# A nanobody interface with a nuclear transport factor 2 family protein

The starting design is a 120-residue nanobody that sits against a nuclear transport factor 2 family protein from Alphaproteobacteria, mainly through CDR2. All structures are computed, and whether a mutation strengthens, weakens or preserves binding is likewise calculated, not measured.

Starting design: QVQLVESGGGLVQAGGSLRLSCAASGFTEGIVFMAWYRQAPGKQRELVAAIFIFDLTSYADFVKGRFTISRGNAKNTVYLQMNSLSVEDTAVYYCATRVLRDRNDIYDYWGQGTQVTVSS

Target: MRGFSGDLADRIAIRERIEAYNDAVFRKDAEDWAECWAQDAQWQVGDHAASGREAIRDLWVRLMAGFDAASMYVNHGALAIDGDHADSRCYMLEMLKGADGSERLVSGQYDDMLRRDTDGIWRFTARRYTVLQVR

Computed backbone of the complex, before any changes:
């Protein structure tokens, strides 16, 4: 998948969905973060997986318990929209402050599927996070 | 009933090695964050090593290169391999985890500790 295709308003909405996800990470807001996901969504992050919005929220809260702060920045790589469905690839740079006082950078890739729900809002139906580099 | 249990402590001569184990039980899901702390007589408790998601690790400056934190094959088990021990490493070693419950509630869980004594 290369480039960005589809209706301009939908492409902007999907970019903003991805950025709202990252904004919730900055604010440690598990409710706003969870609302980025469809009710029936699937999340794969490293060796961890969860299905459904509630289980995804619970897993995220658990994974983040070891960190006092997280910053998450996105570079959009590709986007393809087909009606009410979309595929996205984006790259994340995370700055993580551990509960132990350590700081590190993690570079990752999200491979995403999204759906425009009946309320007109684009939500993740699947996200797969792959670690690219750690420093 | 959440429980962390350390094992593997004991008496060792300077220059020797020990491997500490921490087993967590009573948690519904797997534990991601685990850390080792130590407390020597007359000192404050201090971090030794930690392990996070993606097996990211960190070490206190005083133990870098001598100790290695790792996960075991068994779920919720973490090890601390301690090599080149010196008398300054004598302490009670604790494993700990942190669980974020609800939006803002953080619960710290600690084991009872295991004694490491390094003799010259």

Numbering runs sequentially along each chain and follows no antibody scheme. In CDR2, Ile53 and Phe54 meet the nonpolar target residues Leu63 and Val45. Binder Ala50, Phe52, Ser58 and framework Leu47 gather around target Asp100, while binder Leu56 and Thr57 contact target Arg104. CDR1 and CDR3 add further contacts. Each step mutates the parent, meaning the best binder so far.

## CDR1, CDR2 and CDR3 contacts

Step 1. Computationally, the binder carrying p.Phe33Arg binds far less favorably than the parent. In CDR1, Phe33 rests against target Ala99, whereas the variant cannot be placed reliably. A flexible, charged side chain is probably a poor substitute for a ring against this small nonpolar residue.

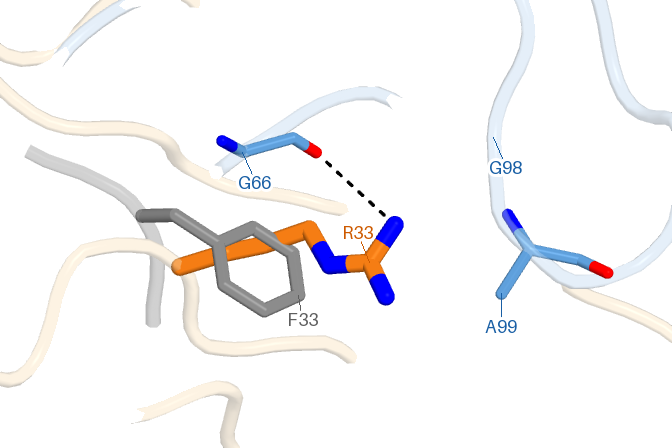
The p.Phe33Arg site, with the old side chain gray, the new one orange, and target Gly66, Gly98 and Ala99 blue. Each close-up shows one of several predicted models, with close polar atoms joined by dashes; the description keeps to bonds found in a majority of the models.

Step 2. If p.Phe33Gln/p.Ile53Phe/p.Ser58Thr is engineered into the parent, the target is predicted to find it a far looser partner. The original residues pack against target Ala99, pack against Leu63 and hydrogen-bond to Asp100, respectively. No dependable pose emerges for the variant, and the loss cannot be assigned to one mutation.

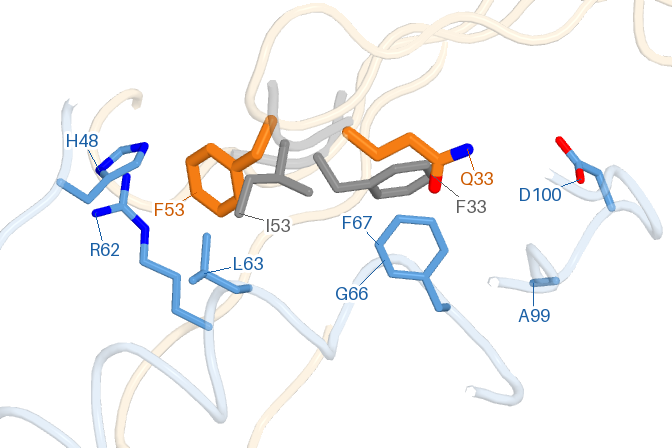
Mutations p.Ile53Phe and p.Phe33Gln, with target residues including Leu63, Ala99 and Asp100.

Step 3. The p.Arg98Val mutation renders the binder far less potent in predicted binding. Arg98 in CDR3 forms a salt bridge with target Asp68, and without it the model finds no trustworthy placement. Valine presumably lacks the reach and polarity needed here.

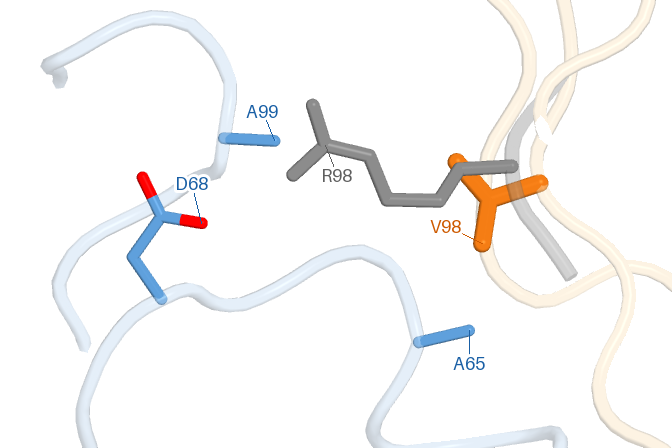
The p.Arg98Val variant laid onto the parent's pose, with target Ala65, Asp68 and Ala99.

## The CDR2 tip and its neighbors

Step 4. The p.Phe54Ser variant, built from the parent, is predicted to be the weaker binder. Phe54 packs against target Val45, while serine only grazes target His48 and Leu63. The binder's Ile53 gains a backbone hydrogen bond to target His48, but its Asp55 comes near the like-charged target Asp47. Lost nonpolar packing is a likely cause, perhaps compounded by repulsion.

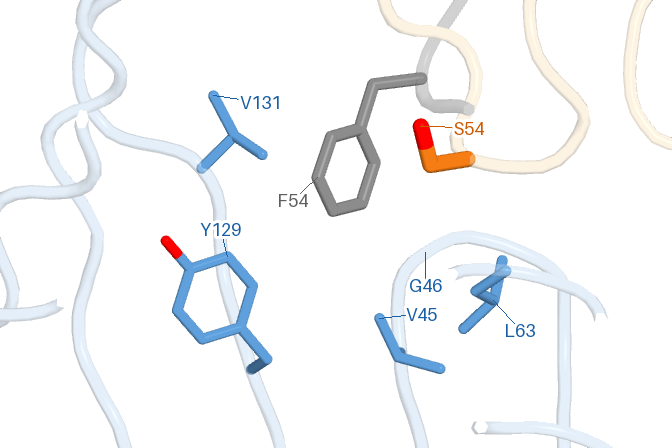
The p.Phe54Ser site, with target residues including Val45, Gly46 and Leu63.

Step 5. In the computation, the binder carrying p.Leu56Trp binds more favorably than the parent. Both side chains lie against target Arg104, and binder Phe52 loses its contact with target Phe67, so the contacts alone do not explain the gain. The broad indole may offer arginine a better packing surface. This variant becomes the parent.

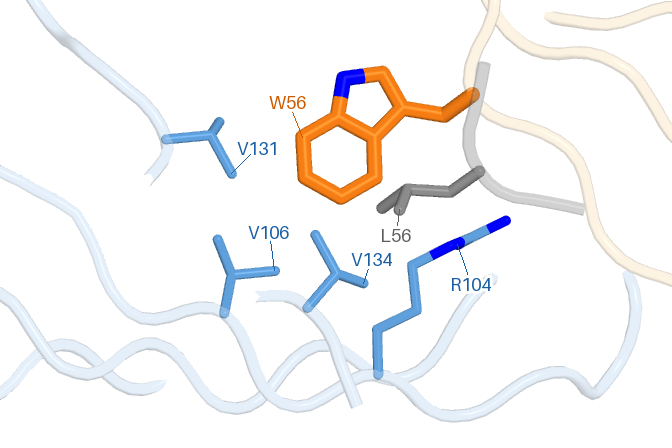
The p.Leu56Trp site, with target Arg104, Val106, Val131 and Val134.

Step 6. With p.Phe54His engineered in, the target is expected to find the binder a looser partner. In this parent, Phe54 nestles among target Val45, His48, Leu59 and Leu63. Histidine merely brushes His48, Leu63 and Phe67, although binder Trp56 picks up target Leu96. The smaller, more polar ring appears ill suited to this largely hydrophobic patch.

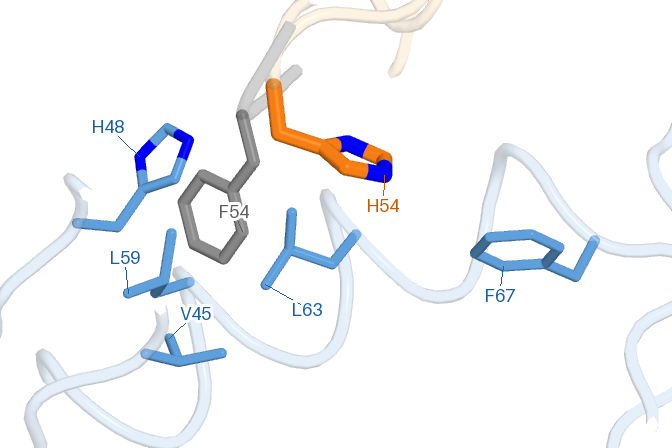
The p.Phe54His site, with target Val45, His48, Leu59, Leu63 and Phe67.

Step 7. The combination p.Glu29Asp/p.Val32Ile/p.Phe52Asn renders modelled binding far weaker. The conservative CDR1 mutations preserve a glancing contact with target Arg62 and packing against Ala65, respectively. Asn52, however, makes no lasting contact where phenylalanine covers target Gly66 and Asp100. Binder Leu47 and Phe54 also lose target Asp100 and Leu59, respectively, while binder Ile53 gains target His48. Removal of the ring is a plausible cause, but is not tested alone.

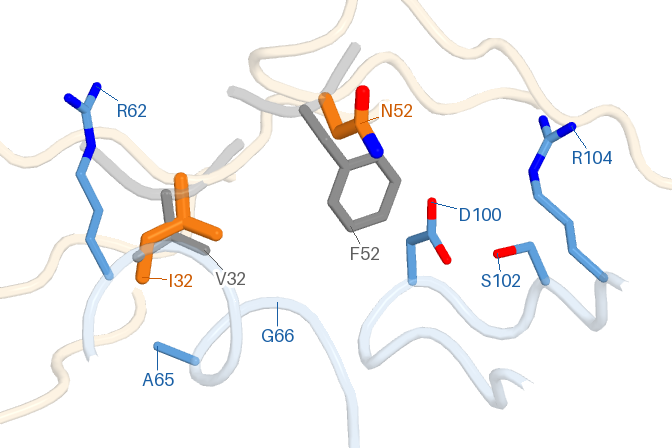
Mutations p.Val32Ile and p.Phe52Asn, with target residues including Ala65, Gly66 and Asp100.

## The target helix and the CDR2 face

Step 8. Built from the parent, the p.Leu100Phe variant is predicted to be neither appreciably stronger nor weaker. Leu100 in CDR3 lies on the target helix at Val61, Arg62 and Ala65. Phenylalanine keeps Val61 and Ala65 and reaches target Lys28, Trp60 and Met64 as the pose shifts. Target Arg62 gains a salt bridge with binder Glu29 and packing with binder Val32, but loses its backbone hydrogen bond with binder Ile31. Binder Val32 and Phe33 release target Ala65 and Asp100, respectively. Gains and losses seem to cancel, and the parent is retained.

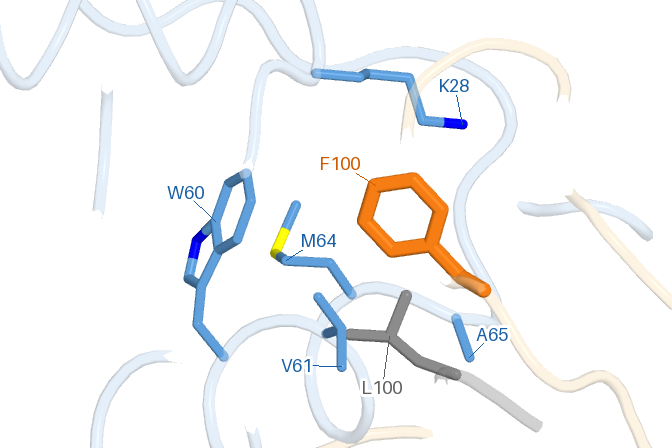
The p.Leu100Phe site, with the parent laid onto the new pose beside target Lys28, Trp60, Val61, Met64 and Ala65.

Step 9. Computationally, the binder carrying p.Ala50Val compares unfavorably with the parent. Either residue touches target Asp100, but binder Phe52 now trades Asp100 for target Phe67. Binder Phe33 loses target Ala99, and binder Thr57 loses its backbone hydrogen bond to target Arg104. The branched side chain may crowd the target loop away from these partners.

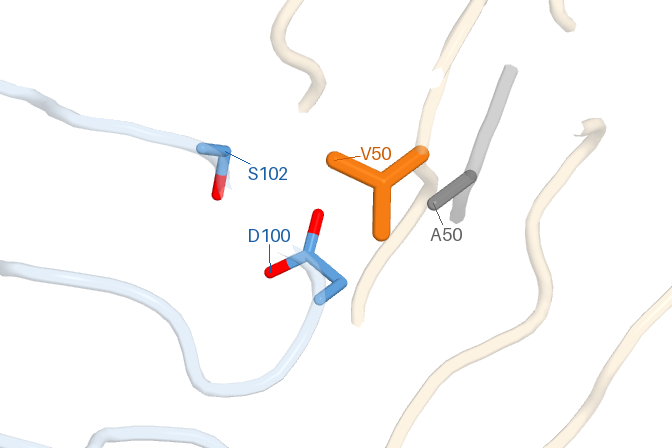
The p.Ala50Val site, with target Asp100 and Ser102.

Step 10. If p.Phe52Leu/p.Trp56Leu/p.Arg103Pro is introduced, the target is predicted to find a far looser partner. In the parent, Phe52 covers target Gly66 and Asp100, and Trp56 meets target Arg104. Arg103 in CDR3 forms salt bridges with target Glu54 and Asp58, despite the nearby target Arg57. The variant has no reliable pose, possibly reflecting the combined loss of aromatic surface and charge pairing.

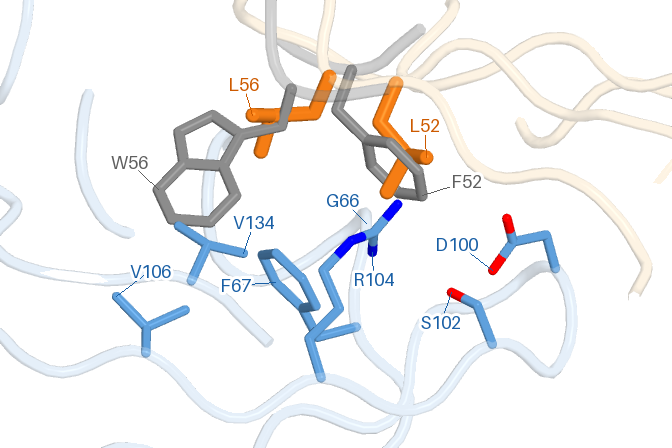
Mutations p.Phe52Leu and p.Trp56Leu, with target residues including Gly66, Asp100 and Arg104.

Step 11. The p.Phe54Tyr mutation renders the binder less potent in computed binding. Tyrosine retains target His48 and Leu63 but gives up Val45 and Leu59, while binder Trp56 gains target Leu96. As with serine and histidine, a polar group seems unwelcome here, even on a full-sized ring.

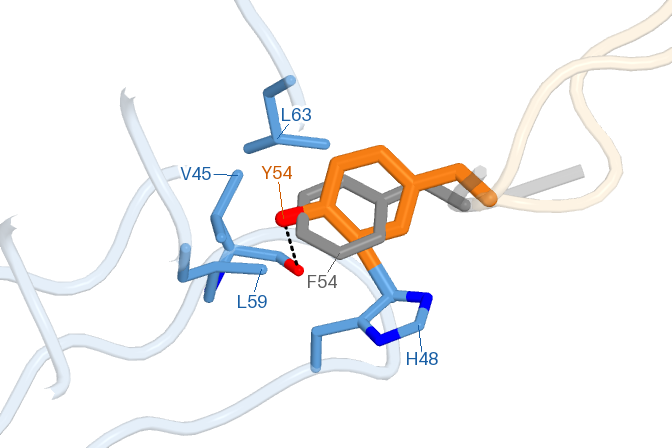
The p.Phe54Tyr site, with target Val45, His48, Leu59 and Leu63.

Step 12. The p.Phe33Asn/p.Ile53Tyr/p.Phe54His variant is modelled as a far weaker binder than its parent. It alters the residues facing target Ala99 and Asp100, Arg62 and Leu63, and the Val45 patch, respectively, and yields no credible placement. Histidine at binder position 54 is already unfavorable alone, and the other polar replacements probably add to the cost.

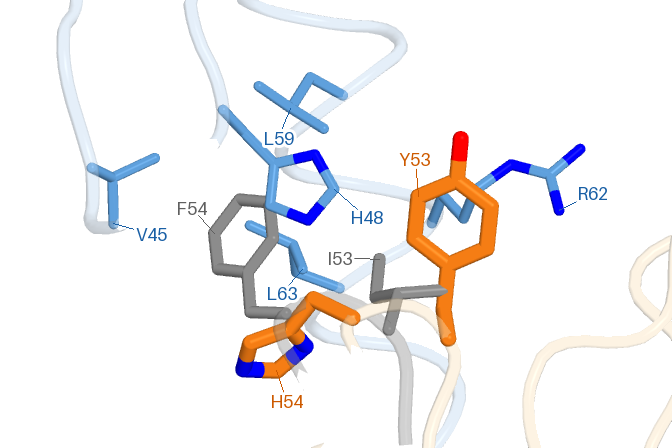
Mutations p.Ile53Tyr and p.Phe54His, with target Val45, His48, Leu59, Arg62 and Leu63.

## CDR2 along the target strands

Step 13. By computation, the binder carrying p.Ser58Tyr binds more favorably than the parent. Serine's hydrogen bond to target Asp100 gives way to tyrosine packing against target Ser102 and Arg104. Binder Phe33, Leu47 and Phe52 gain target Gly66, Ser102 and Phe67, respectively, while binder Trp56 leaves target Arg104. Broader packing apparently outweighs the lost bond. This variant, which also carries Trp56, becomes the parent.

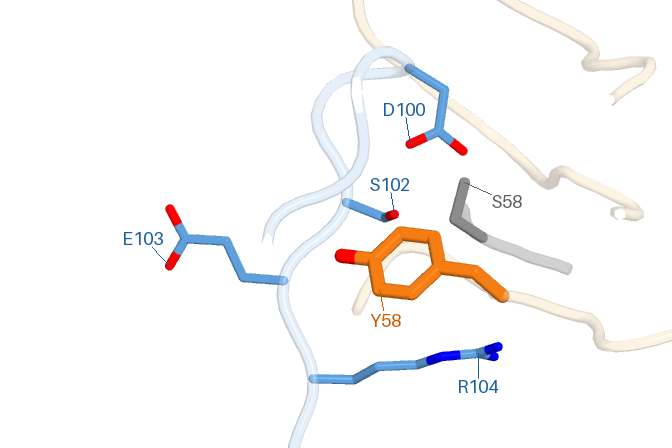
The p.Ser58Tyr site, with target Asp100, Ser102, Glu103 and Arg104.

Step 14. If p.Asp55Thr is engineered into this binder, the target is expected to find it a looser partner. Aspartate lightly touches target His48, threonine lightly touches target Asp47, and binder Phe54 loses its packing against target Trp43. The effect may be indirect, with aspartate supporting the loop shape that positions its neighbor.

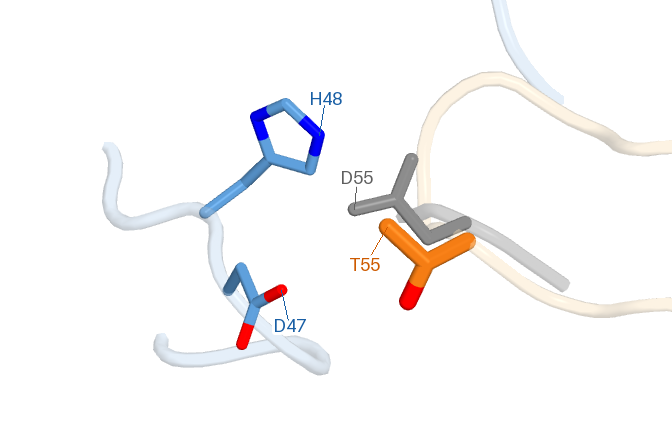
The p.Asp55Thr site, with target Asp47 and His48.

Step 15. The combination p.Trp56Phe/p.Thr57Val/p.Asn104Arg renders the binder more potent in predicted binding. The parent's Trp56 now lies against target Val45 and Leu63, and phenylalanine keeps only Val45. Val57 just grazes target Arg104, without the backbone hydrogen bond seen for threonine. The binder's own residue 104, in CDR3, makes no persistent contact before or after. These contacts do not explain the gain, and no single mutation can be credited. All three are carried forward.

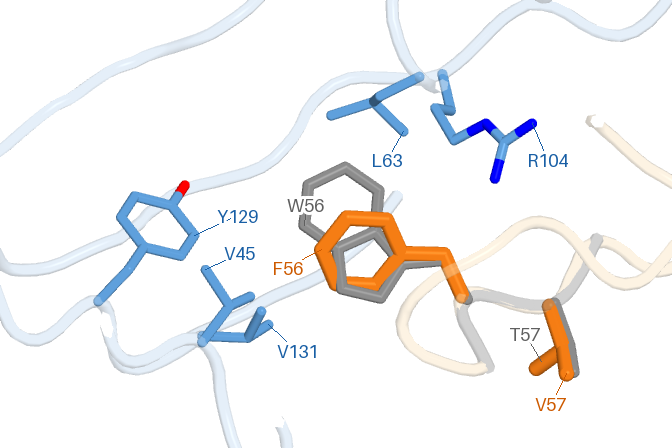
Mutations p.Trp56Phe and p.Thr57Val, with target residues including Val45, Leu63 and Arg104.

## The whole interface

The best design overall comes from step 15 and differs from the start by p.Leu56Phe/p.Thr57Val/p.Ser58Tyr/p.Asn104Arg. It is predicted to bind far better than the start, with a confidently modelled interface.

Final design: QVQLVESGGGLVQAGGSLRLSCAASGFTEGIVFMAWYRQAPGKQRELVAAIFIFDFVYYADFVKGRFTISRGNAKNTVYLQMNSLSVEDTAVYYCATRVLRDRRDIYDYWGQGTQVTVSS

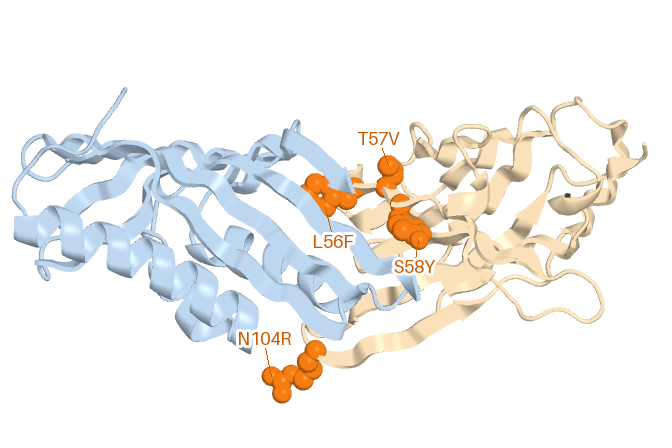
The final complex, with the target pale blue, the binder pale orange, and side chains that differ from the start as orange spheres.

The predictions favor an aromatic-rich CDR2. Binder position 54 prefers phenylalanine for the hydrophobic patch around target Val45 and Leu63, and position 58 prefers tyrosine over serine against target Ser102 and Arg104. At binder position 56, tryptophan outperforms leucine, while phenylalanine is supported only together with Val57 and Arg104.

The predictions also favor retaining binder Phe33 against the target loop, a small Ala50, and Asp55 and Arg98, which in the final model hydrogen-bond to target His48 and the target Ala65 backbone, respectively. Binder Phe52 appears worth keeping, although it is replaced only in combinations. They argue against polar side chains at binder position 54, added bulk at 50, and removal of the ring at 33 or the arginine at 98. A larger ring at binder position 100 rearranges contacts without a predicted benefit.